Variants of a minibinder against the YwpF-like protein

Our target is the YwpF-like protein from Bacillaceae.

Its sequence is: MKTFKIAGFFVNECAQLHEIKLVDGLIINKEDEKRTWLIELFVSKDYEETFSDYQKREDELNVQVLISHPNNDPAIFTAEMRDMKILDNGINVLLEGKLQKMRNEYAKQVLGKLVKEGLEGNALIEAFNQSIQRRHNTPTVKEQN

The starting binder is: MTFKELFEKLYNSPEVMDFVKKLAREGVTMKQFEAEVVKRYPGQDDMFHRAMWILFELYRINQ

Co-folded model of the target and the binder:
């Protein structure tokens, strides 16, 4: 079993990516025969209705997780609600996930978008590398772990 | 201590894991599990209870 801090969490709904602002989060690869991942979120009470609705729908969610560091490539999961626990100071949410893709499909989507925008040559390469690094609100100075 | 470090410490504790596995095997509810945690581990903070909740769910998912 391997555990990682969550640096970012997003739900893809109706082709729109919605950020869930975390107080904290833990993602766990159980490394079992079923390839089970567990995603635990700690969020503000403002999200109570959002996650209650996900639990009632019982639909699979498409989610993106920034594992360990905000500048890592997103991991893409199909996830389902397992439980939620309302506390005085927030909400604990538990999802079970199956990893869909880490790099190939995301990288392909980014490349296709940049080509469609008309980027070529070195400009394409630089924009692709920057997008793969996922530098949200980050200075242009190089980041280390 | 970070939450990740606490979770890993508890997961690597045979005593804690035997407690969690026994209750999961017995099929207790989450409310029953939480009550047993308070009884067995009195005076623990919210981070401890959060970690125990995850550990119990980890073993329930395989049922």
């Amino acid at each position: 079993m391997k555990t990682f801090k969550i640096a970012g969490f997003f739900v893809n709904e109706c082709a729109q990516l919605h950020e869930i602002k975390l107080v904290d989060g833990l993602i766990i690869n159980k490394e079992d025969e079923k390839r089970t991942w567990l995603i635990e979120l700690f969020v503000s009470k403002d999200y109570e209705e959002t996650f209650s609705d996900y639990q009632k729908r019982e639909d699979e969610l498409n989610v993106q997780v920034l594992i360990s560091h905000p500048n890592n490539d997103p991991a893409i999961f199909t996830a389902e609600m397992r439980d939620m626990k309302i506390l005085d100071n927030g909400i604990n949410v538990l999802l079970e996930g199956k990893l869909q893709k880490m790099r190939n499909e995301y990288a392909k989507q980014v490349l296709g978008k940049l080509v469609k925008e008309g980027l070529e040559g070195n400009a394409l390469i630089e924009a692709f590398n920057q997008s793969i690094q996922r530098r949200h609100n980050t200075p242009t100075v190089k980041e280390q772990n | 201590m970070t939450f990740k470090e606490l979770f890993e410490k508890l997961y690597n504790s045979p005593e804690v894991m035997d407690f969690v596995k026994k209750l999961a095997r017995e099929g207790v509810t989450m409310k029953q599990f939480e009550a047993e945690v308070v009884k067995r581990y009195p005076g623990q903070d919210d981070m401890f209870h959060r970690a125990m909740w995850i550990l119990f769910e980890l073993y329930r998912i395989n049922q």

Every structure and binding outcome here comes from computation rather than experiment.

If we make F7M, the binder is predicted to bind far worse. In the parent, our best design so far, Phe7 on helix 1 rests against target Met1, Thr3, Leu26 and Ile28. The mutant cannot be placed reliably on the target, perhaps because a flexible methionine fills this patch less well than a ring.

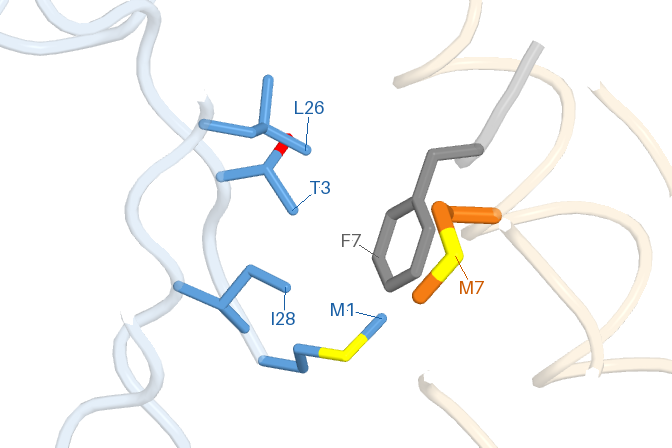
F7M is shown with the old side chain in gray, the new in orange, and target Met1, Thr3, Leu26 and Ile28 in blue. The close-ups each come from a single predicted structure, whose polar contacts are dashed; the text follows the consensus of the predictions, so the two can differ.

With K4S, the modelled complex seems far more loosely bound. Binder Lys4, also on helix 1, lies against target Phe4 and Leu26. Serine may be too short to cover them, though there is no dependable structure to check.

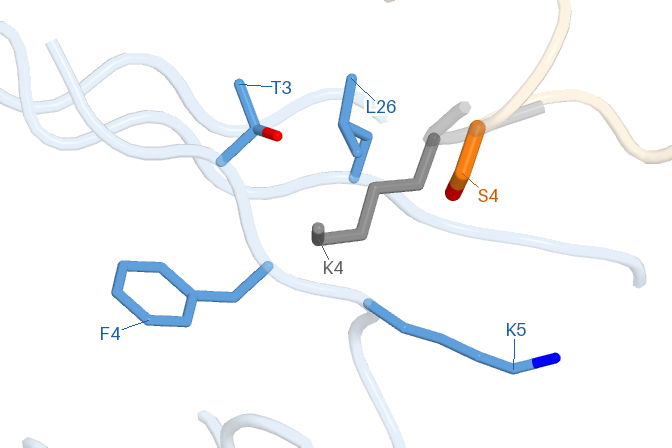
K4S is shown with target Thr3, Phe4, Lys5 and Leu26.

The K4Q/R50H mutant's predicted grip is looser than the parent's. Binder Gln4 gains hydrogen bonds to target Thr3. On helix 4, His50 trades arginine's salt bridges with target Asp24 and Glu40 for a hydrogen bond to Glu40. The lost charge pairing is a likely cost, but the substitutions come together.

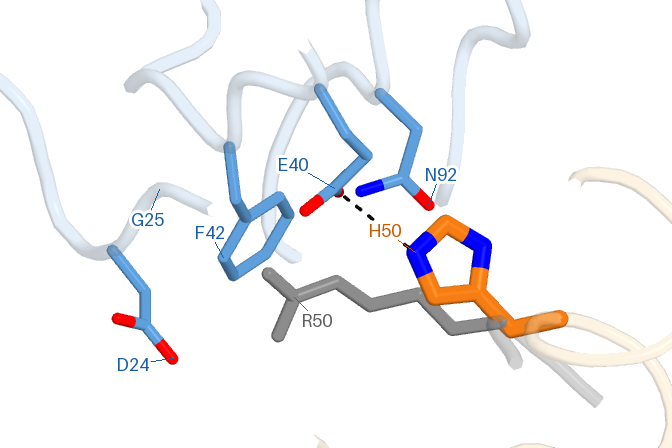
R50H is shown with target Asp24, Glu40, Phe42 and Asn92.

For R50Y/I54V, the computed verdict is strongly destabilizing for binding. No reliable complex emerges. Tyrosine lacks Arg50's charge, and valine shortens binder Ile54, which leans on target Glu40; either could contribute.

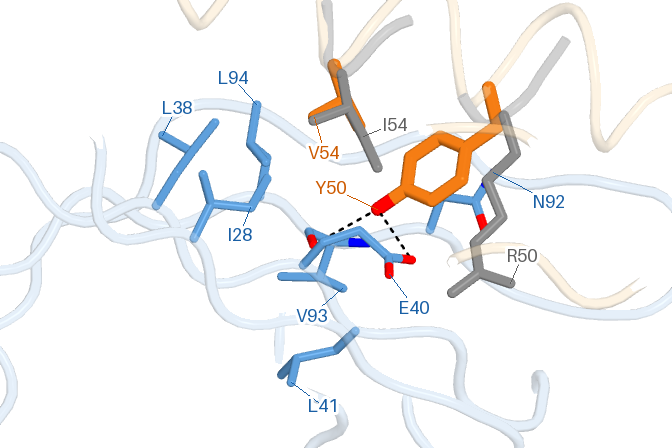
R50Y/I54V is shown with target Leu38, Glu40, Asn92 and Leu94.

Our model suggests that R50Q hinders recognition of the target. Binder Gln50 touches target Leu87 and Asn92, but the salt bridges and the contact with target Phe42 are gone. A neutral amide seems a poor replacement for arginine beside acidic residues.

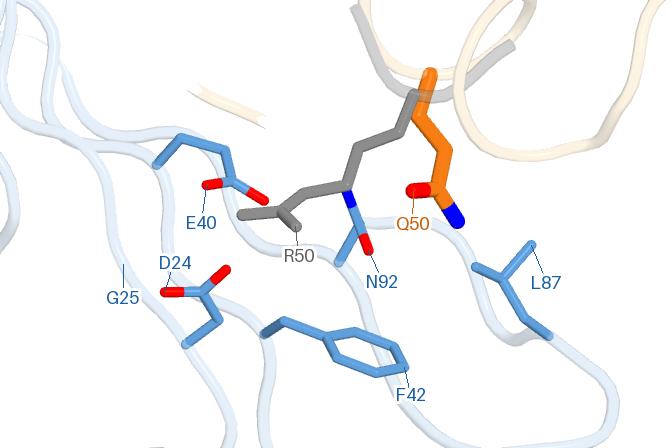
R50Q is shown with target Asp24, Glu40, Leu87 and Asn92.

Where F7W is made, predicted affinity slips. Binder Trp7 meets the same target residues as phenylalanine, so the contacts don't explain the drop. The larger ring may simply fit less comfortably.

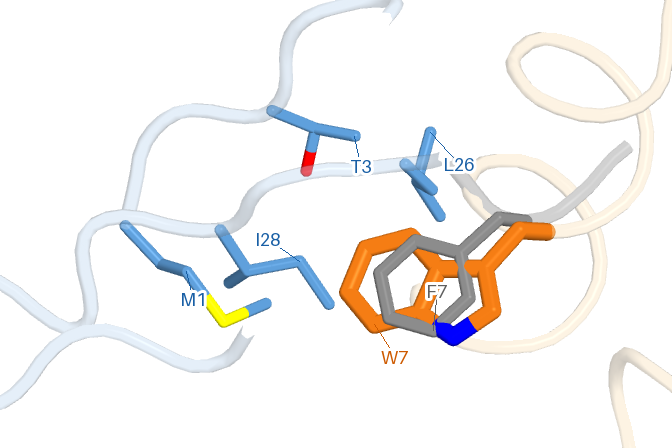
F7W is shown with target Met1, Thr3, Leu26 and Ile28.

If we make K4S/F7H, the binder is expected to bind worse. Its Ser4 only grazes the target, His7 gives up target Met1 and Ile28, and binder Glu8 loses its hydrogen bond to target Thr3. Thinner packing plausibly hurts, though it doesn't explain why this pair fares less badly than K4S alone.

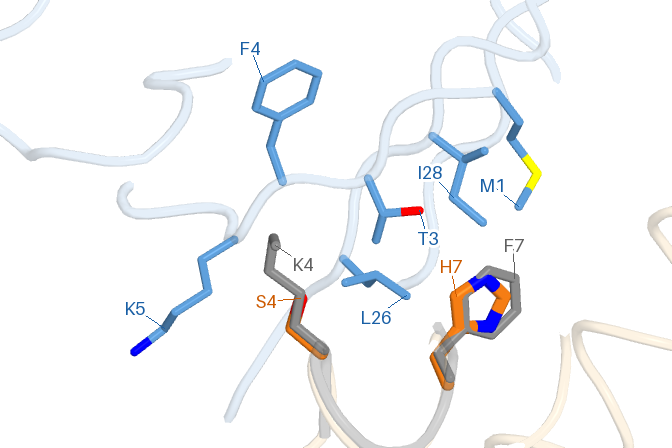
K4S/F7H is shown with target Met1, Thr3, Phe4, Leu26 and Ile28.

With I54R/N62Y, the modelled complex seems much more loosely bound, and its arrangement is uncertain. In the parent, Ile54 touches target Glu40 and Asn62 hydrogen-bonds to target Lys30. Both replacements are larger and might crowd helix 4, but we cannot separate their effects.

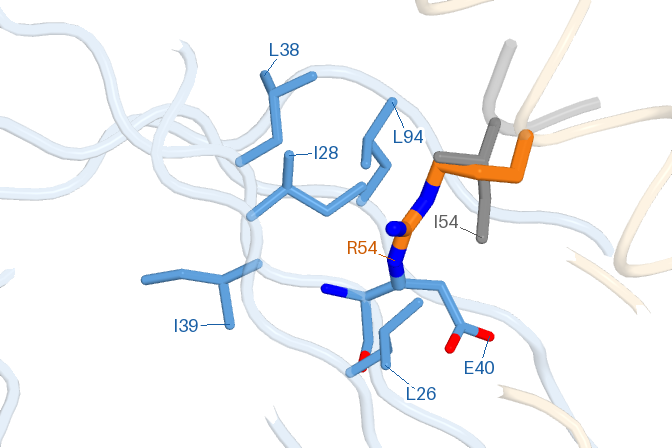
I54R is shown with target Leu26, Ile28, Leu38 and Glu40.

The E8H mutant's predicted grip is far tighter than before. On helix 1, His8 keeps the hydrogen bond to target Thr3 and adds packing against it. Binder Lys4 gains a hydrogen bond to that threonine's backbone, while binder Phe3 and Asp46 reach target Glu40 and Phe42, respectively. The ring may help seat the whole binder. This mutant becomes the parent.

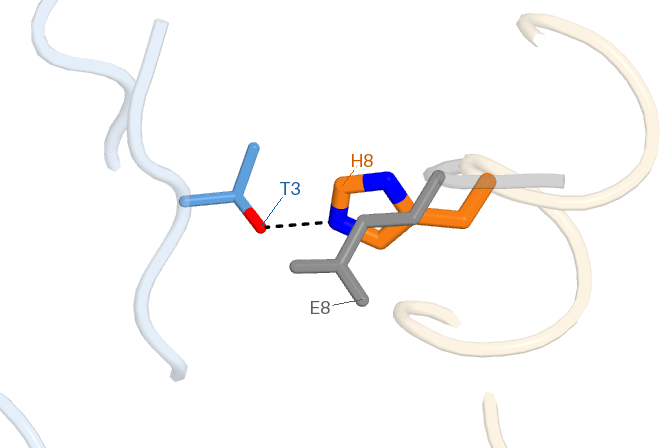
E8H is shown with target Thr3.

For H49Y, the computed verdict is a large loss of binding. His49 on helix 4 only brushes target Lys85 and Leu87, and tyrosine makes no lasting contact. Nearby, binder Asp46 loses its hold on target Phe42 and Asp88, so the damage may be indirect.

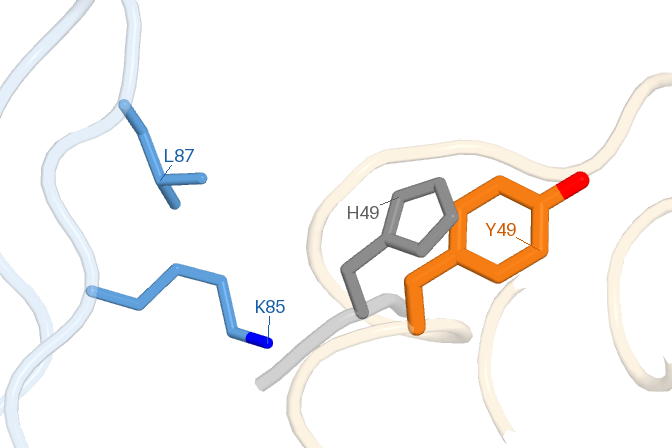
H49Y is shown with target Lys85 and Leu87.

Our model suggests that L58E greatly hinders recognition. Leu58 on helix 4 nestles among target Met1, Ile28, Lys30 and Leu38. Glutamate loses Ile28 and forms no salt bridge with Lys30, so it probably pays for bringing a charge into a largely greasy patch.

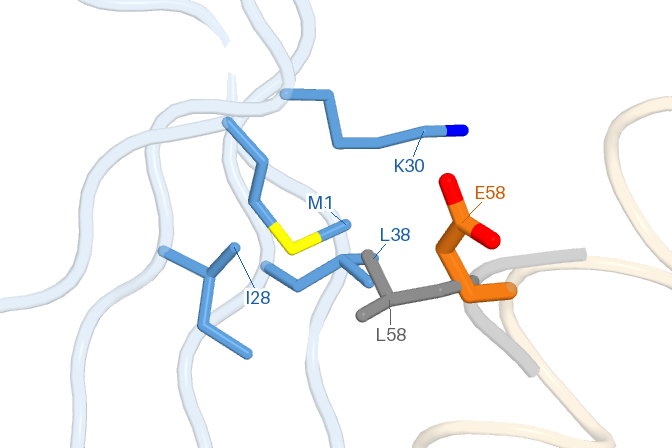
L58E is shown with target Met1, Ile28, Lys30 and Leu38.

Where W53R is made, predicted affinity climbs sharply. Trp53 on helix 4 lies across target Asp83, Met84, Lys85, Asn92 and Leu94. Arginine keeps much of that packing and adds a salt bridge to Asp83 and a hydrogen bond to Asn92, which probably suits these partly polar strands better. We carry W53R forward with E8H.

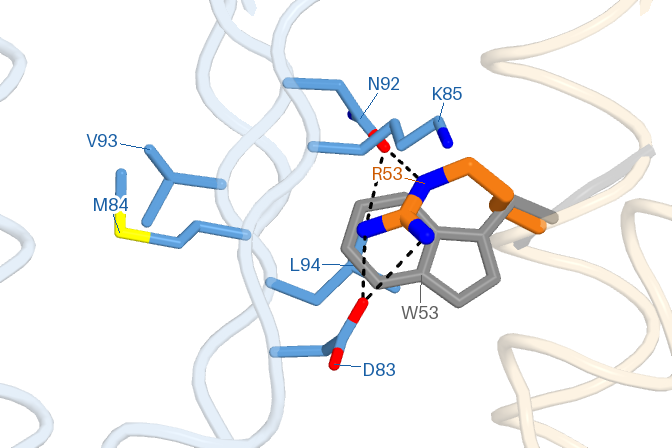
W53R is shown with target Asp83, Lys85, Asn92 and Leu94.

If we make D46E, the binder is predicted to bind worse. Asp46 on helix 4 hydrogen-bonds to the backbone of a target loop at Asp88 and Asn89. Glutamate keeps those bonds but loses the one to Asn89's side chain, and binder His49 leaves target Leu87. The shorter acid seems to match this loop better.

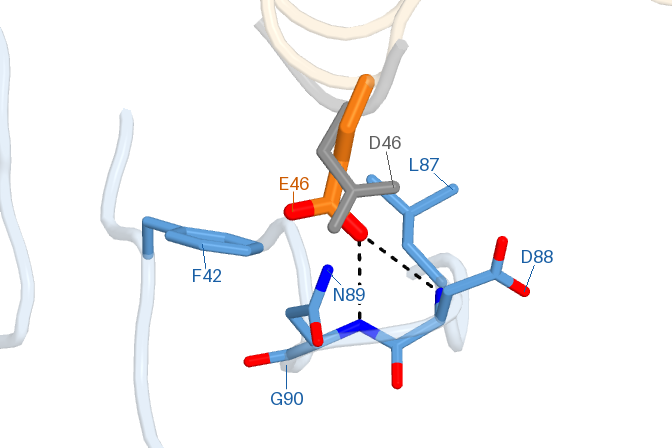
D46E is shown with target Phe42, Leu87, Asp88 and Asn89.

With Y59A/I61M, the modelled complex seems more tightly bound. Near the end of helix 4, Met61 settles against target Lys30 and Glu96, which isoleucine only skims. Binder position 59 has no lasting target contact either way. That points toward methionine's reach, but neither substitution is tested alone. Both join the parent.

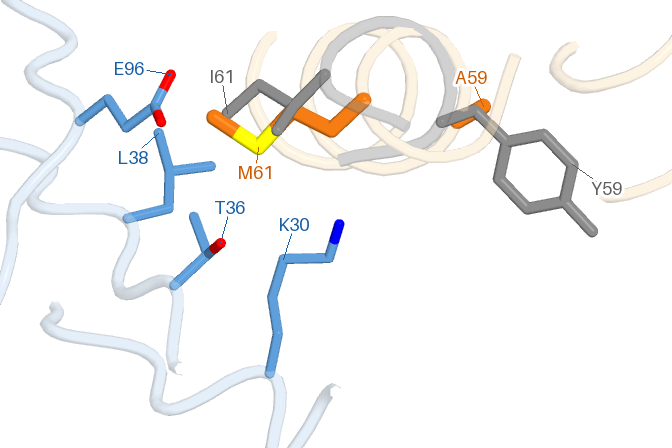
Y59A/I61M is shown with target Lys30, Thr36, Leu38 and Glu96.

The H49W/R50Y mutant's predicted grip is far looser than the parent's, and it has no trustworthy bound structure. The parent's His49 touches target Leu87, and its Arg50 pairs with target Asp24 and Glu40. Added bulk and lost charge could both be responsible.

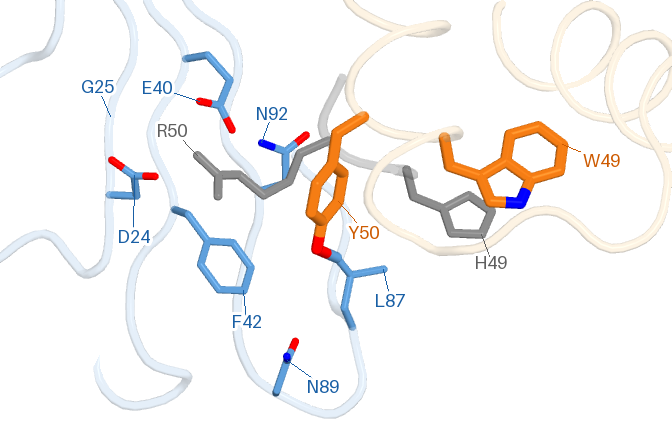
H49W/R50Y is shown with target Asp24, Glu40, Phe42 and Leu87.

For R50H alone, the computed verdict is strongly destabilizing for binding. Binder His50 again hydrogen-bonds to target Glu40 without replacing the salt bridges. Binder Lys4 and Phe7 also lose target Leu26, suggesting that Arg50 helps hold helix 1 in position too.

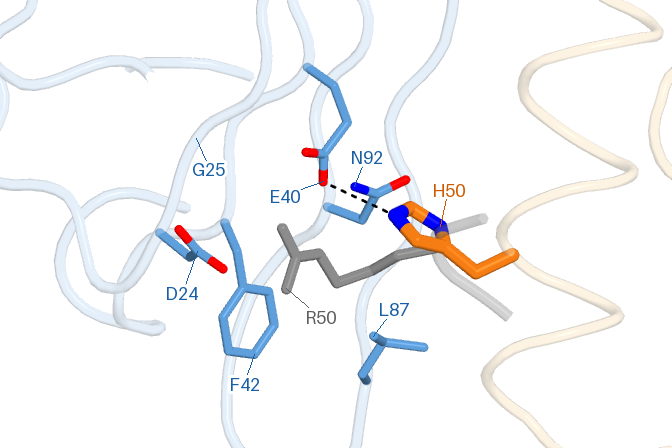
R50H is shown with target Asp24, Glu40, Phe42 and Asn92.

Our model suggests that Y11M leaves recognition about the same. On helix 1, methionine touches target Met1 as tyrosine does, although binder Phe7 loses its contact there. Either side chain appears adequate, and we keep the parent with Tyr11.

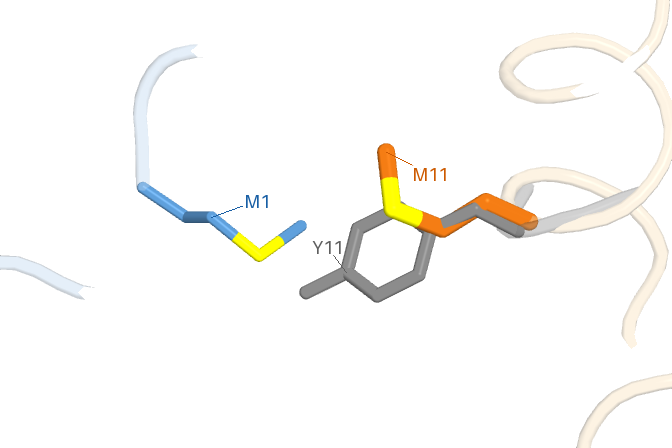
Y11M is shown with target Met1.

The best design in this series is E8H/W53R/Y59A/I61M, with a confidently modelled interface and far better predicted binding than the start.

Its sequence is: MTFKELFHKLYNSPEVMDFVKKLAREGVTMKQFEAEVVKRYPGQDDMFHRAMRILFELARMNQ

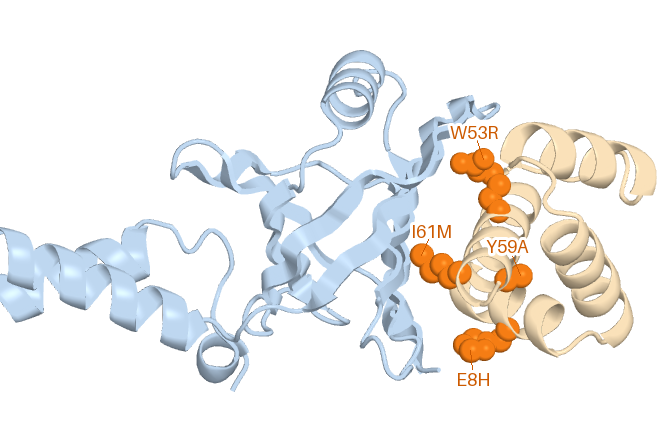
The final complex is shown with the target in pale blue, the binder in pale orange, and the E8H/W53R/Y59A/I61M side chains as orange spheres.

So what does this target want from a binder? On helix 1, the predictions favor a long side chain such as lysine at position 4, phenylalanine at 7 against target Leu26 and Ile28, and histidine at 8 to both pack and hydrogen-bond with target Thr3. Position 11 accepts tyrosine or methionine.

On helix 4, they favor arginine at 50 for target Asp24 and Glu40, and another at 53 for target Asp83. Around these, they prefer the short Asp46 at the target's loop, the modest ring of His49, and hydrophobic Leu58. Met61 with Ala59 is favored as a pair, and the case for keeping Ile54 and Asn62 likewise rests on paired substitutions.

The predictions argue against removing the binder's positive charge at 50, putting an acid at 58, enlarging 46 or 49, shrinking 4 to serine, or exchanging Phe7 for a flexible chain or a bigger ring.